The target is a response regulator from Pedobacter, possibly a single domain of it: MEKKILVIDDNADILELVTMILELDGFEVVSSKNGLETESLVAEHKPDAILLDVLLGNVDGRYLCHLVKSNSETSHIPVIMISASHAARSIQEGYCQPDDFVSKPFDIDDLVFRIRKLL

The starting binder is a nanobody, numbered sequentially along its chain: QVQLVESGGGLVQAGGSLRLSCAASGSGLTYILMGWYRQAPGKQREVVATSTNRGRTRYADSVKGRFTISRDNDKNTVDLQMNNLKPEDTADYYCRAFAVSVGGPWEFYWGQGTQVTVSS

Predicted complex (target, then binder):
Amino acid sequence: MEKKILVIDDNADILELVTMILELDGFEVVSSKNGLETESLVAEHKPDAILLDVLLGNVDGRYLCHLVKSNSETSHIPVIMISASHAARSIQEGYCQPDDFVSKPFDIDDLVFRIRKLL
Amino acid sequence: QVQLVESGGGLVQAGGSLRLSCAASGSGLTYILMGWYRQAPGKQREVVATSTNRGRTRYADSVKGRFTISRDNDKNTVDLQMNNLKPEDTADYYCRAFAVSVGGPWEFYWGQGTQVTVSS
């Protein structure tokens, strides 16, 4: 059974790059540009890991990470936060502890390695 | 500013070979990924092969064992060696690059395409 990755980022080109690479590596990918869909997509698709952008326009990805980790049905799912801002990582210390944090721009091979490490 | 220039397309008999080449113009960019896509008439565009700046290659299942992607990071070129060509490989082939500028944002580029026709 191939692992399922949920990818949430409001940049369409980043979504294309990450989705393509993961699918070529044999993953099933569910993606969305809309951070407000994150909880419903997690419930519907039950992903094995989540890649979650911090800055999603209409919502803070750190808050979404908190919702995933605070729900007993989803708290086991690894979350990798992705952001251009290093400071965003430290602000969430009391609410969400993501399993990994990756700065933009990122090396695509390193990102895939980090995903596999958490599966 | 940056251009992806493809070459090497043409007409070839089934079973034959072609080599496509793509050169990226421009400076101050790191090409995180360069690759080849194709679009056959009436079909969706699909990825064929990719190569990262660290040398990891990936292939669509339909071309594994027949196509080989290679990359020269010093010249920012990516080549696609296509062997044992089949009529179903007939398509427009497009170079794609995902790049990062020094201290700057992601940049994304398409080439204009090169036609490959495989006759039976």

Every structure and effect reported here is a computed prediction, not a measurement.

Q: How does the substitution R to Y at position 56 affect the binder compared with the starting design?

A: It probably matches it, so the starting design remains the template, the best design so far. In CDR2, R56 forms a salt bridge with target D25 and rests against target D109. Tyrosine keeps only the second contact. The bridge seems dispensable, perhaps because binder R58 also pairs with D25.

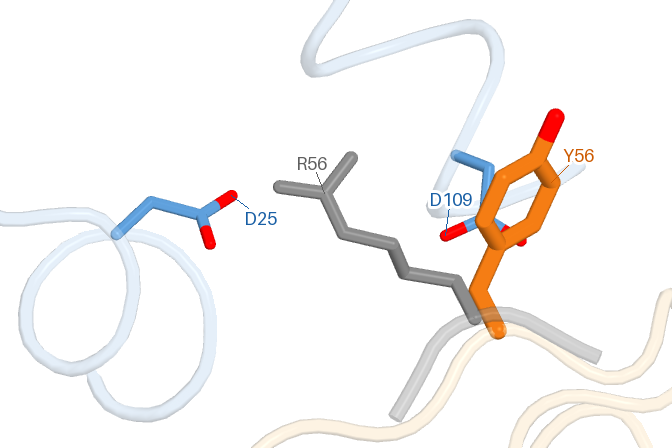
R to Y at position 56 beside target D25 and D109, with the old side chain in gray, the new one in orange and target residues in blue. These views use one predicted model apiece and draw its polar contacts as dashes; the text follows the consensus of the predictions, so the two can differ.

Q: Is a candidate with N to S at position 53 and W to M at position 106 a weaker or stronger partner for the target?

A: Neither, by the prediction, and the template stands. N53 in CDR2 only grazes target D107, and serine makes no lasting contact. In CDR3, methionine gives up tryptophan's contact with target L17 but still covers target I14, P105 and F106. A flexible, greasy chain appears sufficient for this nonpolar patch.

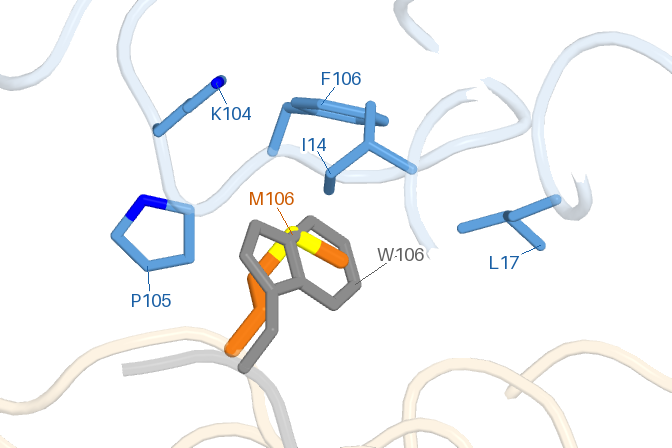
W to M at position 106, with target I14, L17, P105 and F106.

Q: Do L to Y at position 33, R to K at 96 and F to Y at 108 hurt binding?

A: Yes, predicted binding falls sharply. In CDR1, Y33 keeps target L17 and M20 but loses I21. In CDR3, R96 bridges both target D13 and E16, whereas lysine reaches only E16. Y108 trades target I14 for L17 and hydrogen bonds to the backbone of D13. The framework's Y37 also loses its hydrogen bond to target E16. The blame cannot be pinned on one substitution.

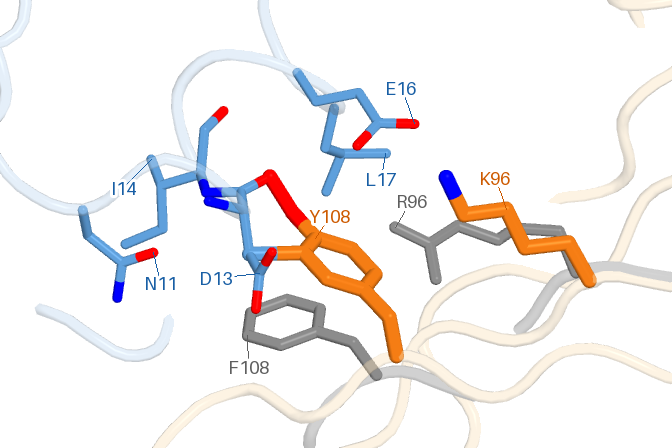
F to Y at position 108 and R to K at 96, near target D13, I14, E16 and L17.

Q: Would you keep or drop a candidate with R to Y at position 58, F to R at 98 and W to Y at 106?

A: Drop it; predicted binding suffers badly. The candidate has no reliable docked position, so only the old contacts offer clues. R58 in CDR2 bridges target D25 and D109, F98 in CDR3 sits on target L17, and W106 covers the patch beside it. Removing a charge from an acidic area while adding one over a leucine plausibly spoils both spots.

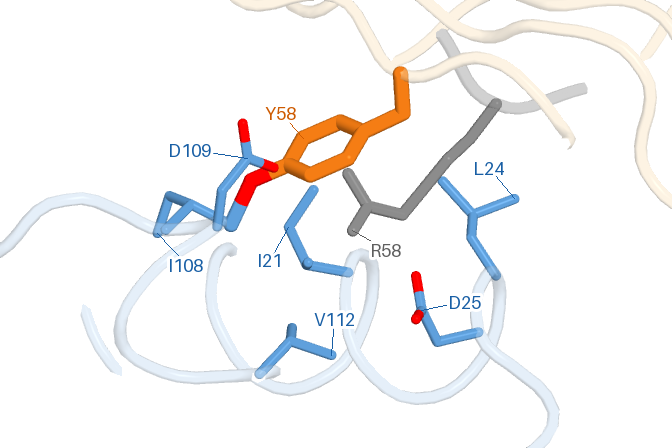
R to Y at position 58, with target I21, L24, D25 and D109.

Q: How do L to I at position 33 and F to Y at 108 compare with the template?

A: They probably underperform it. I33 retains target L17 but exchanges M20 and I21 for I108, while Y108 touches target D13 and I14 just as phenylalanine does. The visible change is at 33, though either substitution could contribute.

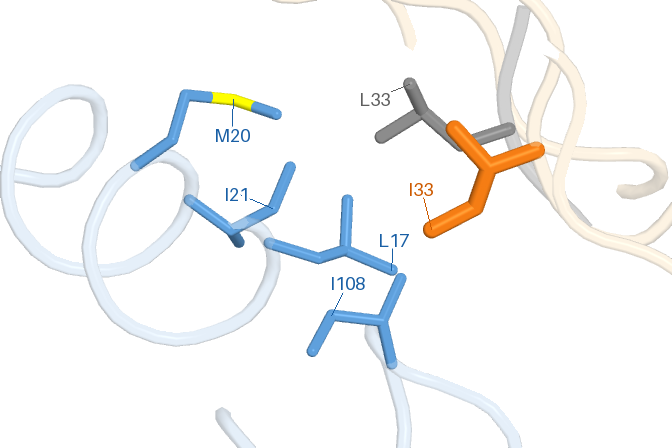
L to I at position 33, among target L17, M20, I21 and I108.

Q: Does R to N at position 58 make a weaker or stronger partner?

A: Weaker, the prediction suggests. Arginine lays its long stem across target I21 and L24 and pairs its charged tip with target D25 and D109. Short, neutral asparagine touches only L24, and binder R54 stops packing against target D107. Both reach and charge likely matter here.

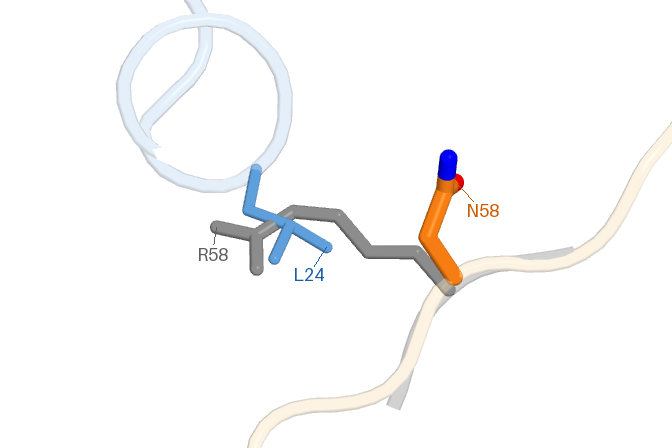
R to N at position 58 beside target L24, with the old binder laid onto the new pose.

Q: Do R to I at position 56, P to D at 105 and W to M at 106 hurt binding?

A: No, they are predicted to help, and this candidate becomes the template. I56 gives up the bridge to target D25 but stays against target D109, which binder R54 now packs against too. M106 covers target I14, P105 and F106. Binder position 105, in CDR3, makes no stable contact before or after. These contacts do not clearly explain the gain, and no one substitution can claim it.

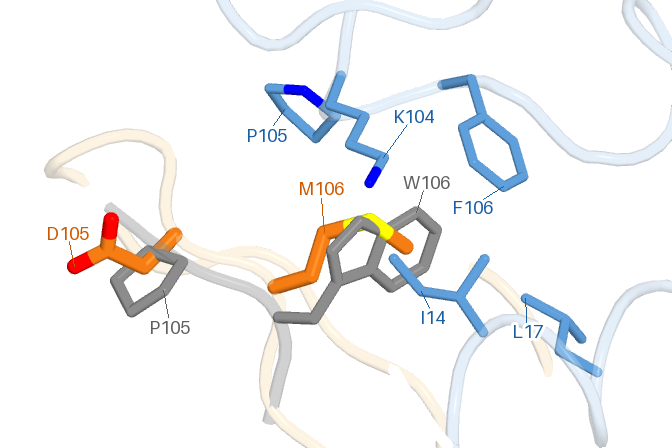
W to M at position 106 and P to D at 105, near target I14, K104, P105 and F106.

Q: Would you keep or drop I to R at position 56 with G to S at 103?

A: Either way; predicted binding barely shifts, so the template stays. R56 restores the bridge to target D25, while binder R54 loses its contact with target D109. Position 103 in CDR3 stays clear of the target. Again, the bridge from 56 seems to add little.

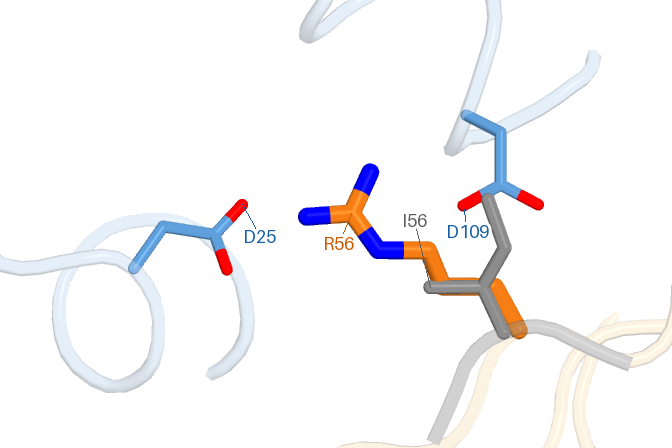
I to R at position 56, with target D25 and D109.

Q: How does L to I at position 33, on its own, affect the current template?

A: It probably underperforms. Here L33 lies against target M20 and I21. Isoleucine keeps I21 and picks up target L17 and I108, yet loses M20, as it did before. Branching closer to the backbone may fit this helix face poorly, even though it touches more residues.

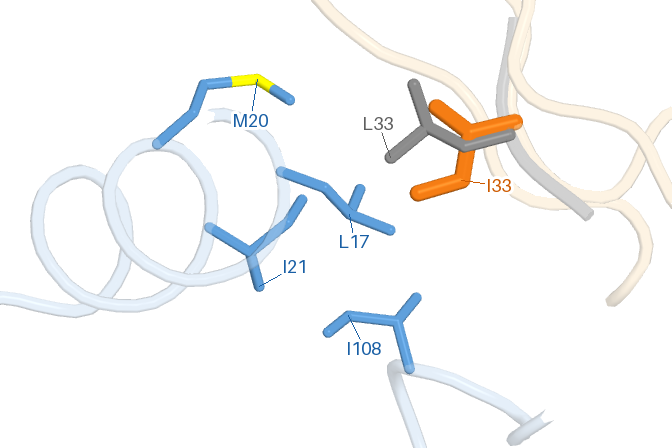
L to I at position 33, with target L17, M20, I21 and I108.

Q: Is a candidate with T to D at position 52, G to S at 104 and M to Y at 106 weaker or stronger?

A: Much weaker, according to the prediction. T52 in CDR2 nestles against target I108 and D109 and hydrogen bonds to D109. Aspartate replaces this with a negative charge beside another negative charge. In CDR3, S104 settles onto target P105, and Y106 keeps target I14 and P105 while hydrogen bonding to the backbone of F106. Repulsion at 52 is the natural suspect, though it is not tested alone.

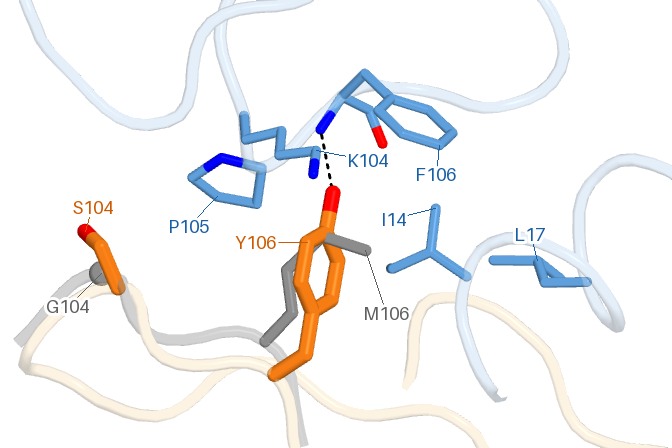
M to Y at position 106 and G to S at 104, near target I14, P105 and F106.

Q: Do T to F at position 52 and V to Q at 100 hurt binding?

A: Yes, the predicted loss is large, and no trustworthy pose emerges. Phenylalanine is bulky and cannot make threonine's hydrogen bond to target D109. Glutamine puts a longer, polar chain where V100 in CDR3 meets target P105. Either could be responsible.

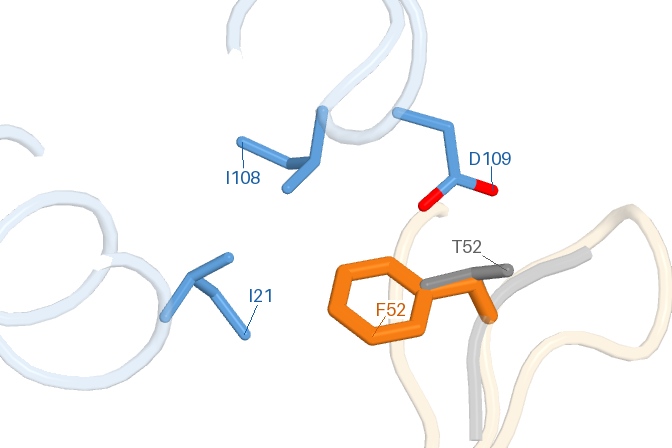
T to F at position 52, with target I21, I108 and D109.

Q: Would you keep or drop M to I at position 106?

A: Drop it; predicted binding suffers. Isoleucine holds on to target I14 but loses P105 and F106, and binder Y37 loses its hydrogen bond to target E16. Since methionine and tryptophan both span the patch, the position seems to need reach as well as a nonpolar surface.

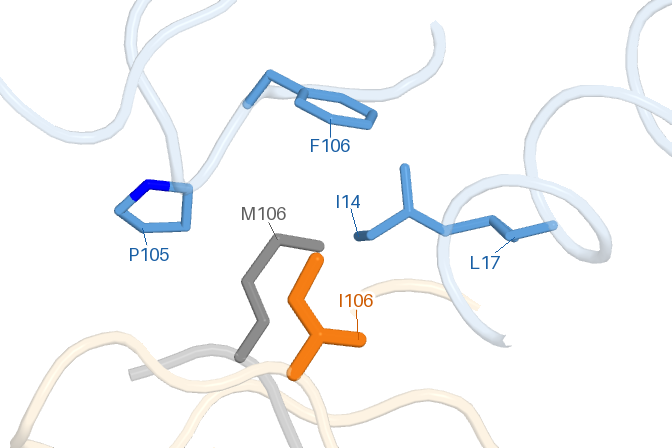
M to I at position 106, with target I14, P105 and F106.

Q: How do T to H at position 50, T to E at 52 and F to R at 98 compare with the template?

A: They probably fall far short, and the complex cannot be modelled with confidence. In the template, T50 in CDR2 touches target M20, T52 bonds to target D109, and F98 rests on target L17. Added bulk by the methionine, an acid by the aspartate and a charge over the leucine are all plausible causes.

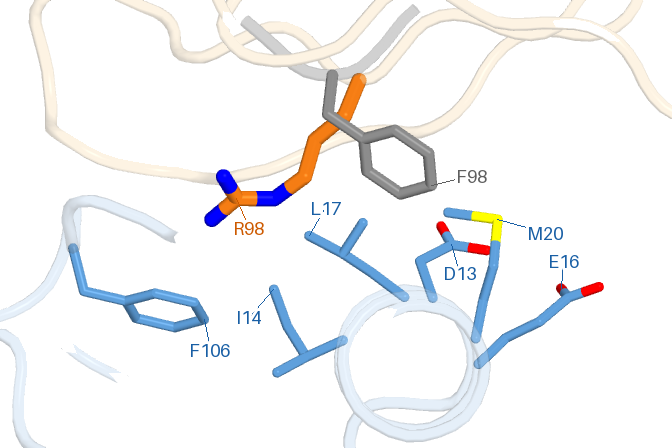
F to R at position 98, near target D13, E16, L17 and M20.

Q: Do R to N at position 96, F to W at 98 and F to G at 108 make a weaker or stronger partner?

A: Apparently neither in the prediction, so the template is unchanged. N96 and G108 lose touch with the target, which removes the salt bridges to target D13 and E16, and binder Y37 loses its bond to E16. Meanwhile W98 covers target D13 as well as L17, and binder I32 and L33 gain contact with target I108. This extra packing may offset the losses.

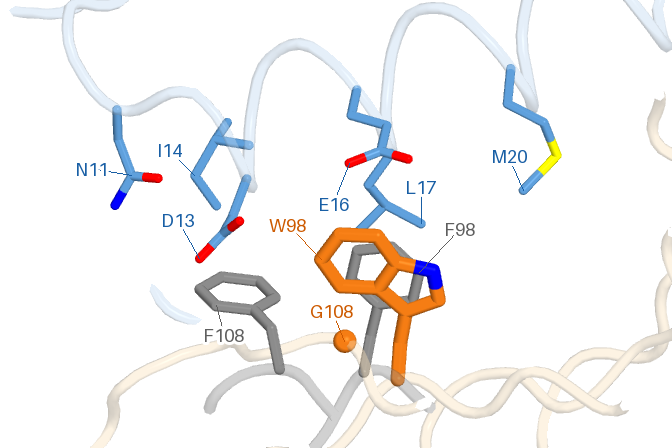
F to W at position 98 and F to G at 108, near target D13, I14, E16 and L17.

Q: Does R to H at position 54 hurt binding?

A: No, it is predicted to help, and it joins the template. In CDR2, histidine replaces arginine's salt bridge to target D107 with a hydrogen bond and stays against target D109. Elsewhere, binder I32 gains target I108 and binder F98 gains target D13. There are apparent costs: binder R96 loses D13, binder Y37 loses its bond to target E16, and binder E107 approaches the like-charged D13. The more compact side chain may let the binder seat better overall.

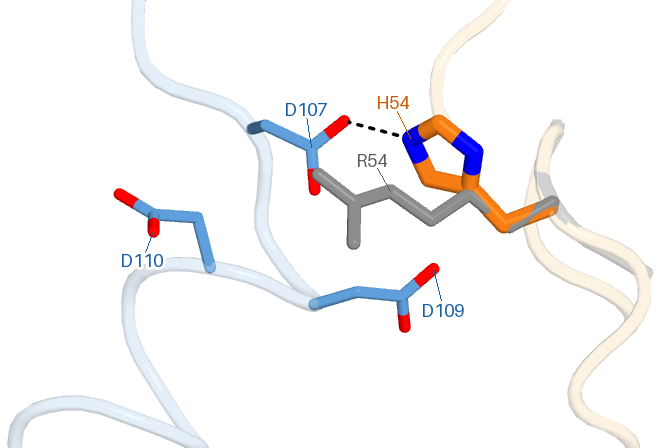
R to H at position 54, beside target D107, D109 and D110.

Q: Would you keep or drop M to E at position 106 with F to Y at 108?

A: Drop it; predicted binding suffers greatly. E106 brings a charge to target I14 and P105 and loses F106. In this template, F108 hydrogen bonds to target D13 through backbone and lies against D13, E16 and L17, but tyrosine retains only the packing on D13. Binder I32 and Y37 also lose target I108 and M20, respectively. Both substitutions add polarity where nonpolar surface seems preferred.

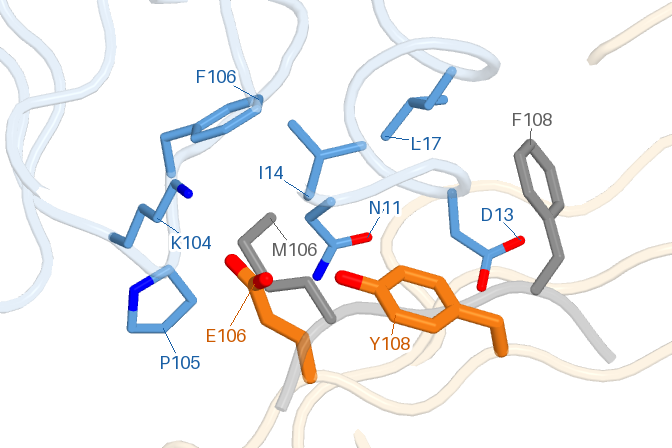
M to E at position 106 and F to Y at 108, near target D13, I14, L17, P105 and F106.

Q: How does G to D at position 104 affect the binder?

A: It probably matches the template, which is retained. Glycine has no regular partner, while aspartate leans on target P105. A charged group meeting a proline ring presumably offers little.

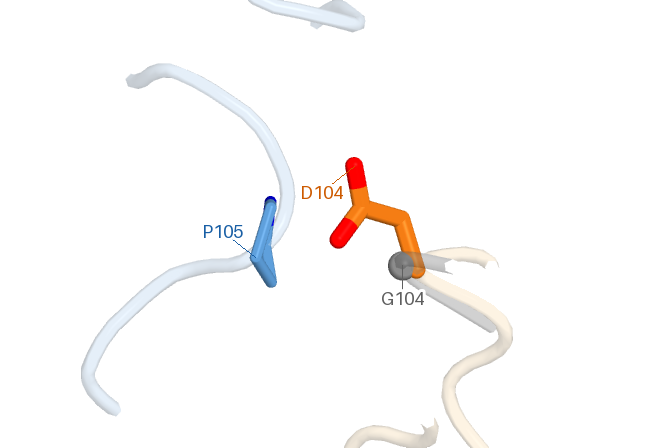
G to D at position 104, beside target P105.

Q: Is a candidate with I to L at position 32 and V to A at 100 weaker or stronger?

A: Stronger, the prediction indicates, and both substitutions enter the template. L32 in CDR1 still meets target I108, and A100 still meets target P105. The new contact is between binder L33 and target I108. A subtly closer fit could explain the gain, but the two effects cannot be separated.

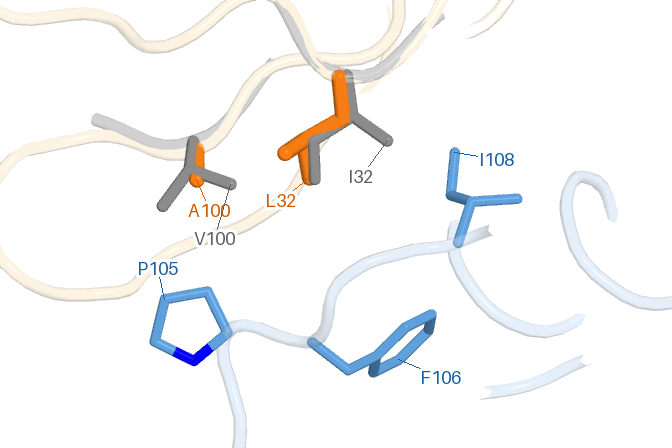
I to L at position 32 and V to A at 100, with target P105, F106 and I108.

Q: Does F to Q at position 108 hurt binding?

A: Yes, severely in the prediction. Glutamine hydrogen bonds to target D13 and E16 but gives up the ring's packing against E16 and L17. Binder L33 and M106 pick up target L17, while binder L32, H54 and F98 lose target I108, D109 and D13, respectively. The new bonds apparently cannot repay the disturbed packing. Glycine was tolerated here, but in a candidate whose larger W98 may have compensated.

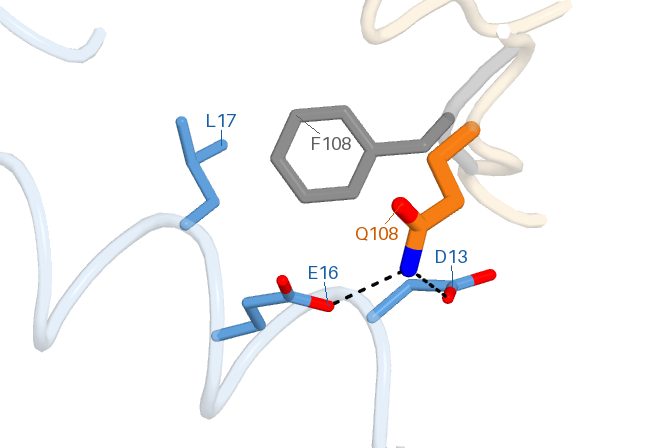
F to Q at position 108, with target D13, E16 and L17.

The best design overall is the last template, predicted to bind far better than the start and with a confidently modelled interface. It carries I to L at position 32, R to H at 54, R to I at 56, V to A at 100, P to D at 105 and W to M at 106.

Its sequence is: QVQLVESGGGLVQAGGSLRLSCAASGSGLTYLLMGWYRQAPGKQREVVATSTNHGITRYADSVKGRFTISRDNDKNTVDLQMNNLKPEDTADYYCRAFAASVGGDMEFYWGQGTQVTVSS

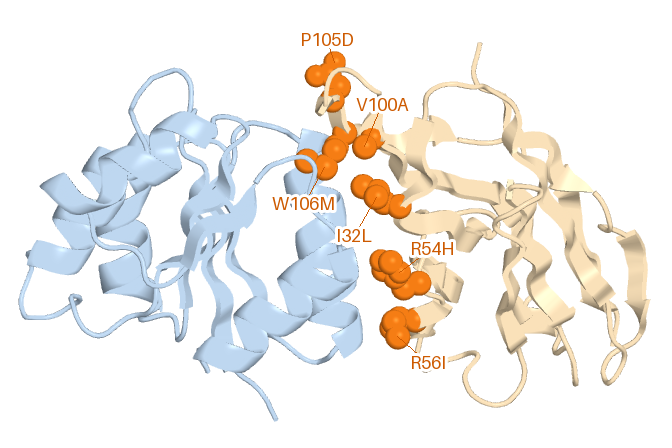
The final complex, with the target in pale blue, the binder in pale orange and side chains that differ from the start as orange spheres.

For this target, the predictions favor well-shaped nonpolar side chains over its greasy center. That means leucine at binder position 33 against target M20 and I21, an aromatic at 98 on target L17, and a long hydrophobic residue at 106 spanning target I14, P105 and F106. Phenylalanine suits 108, and leucine at 32 works well together with alanine at 100. Framework Y37 and V47, along with T50, complete the cover over target M20.

At the acidic rim, the predictions favor arginine at binder position 58 for target D25, threonine at 52 for target D109, and histidine at 54 for target D107. Salt bridges from 56 and 96 look more negotiable. They argue against isoleucine at 33 or 106, asparagine at 58 and glutamine at 108. On the weaker evidence of combined substitutions, they also discourage acids or bulk at 52, arginine at 98, glutamate at 106 and tyrosine at 108.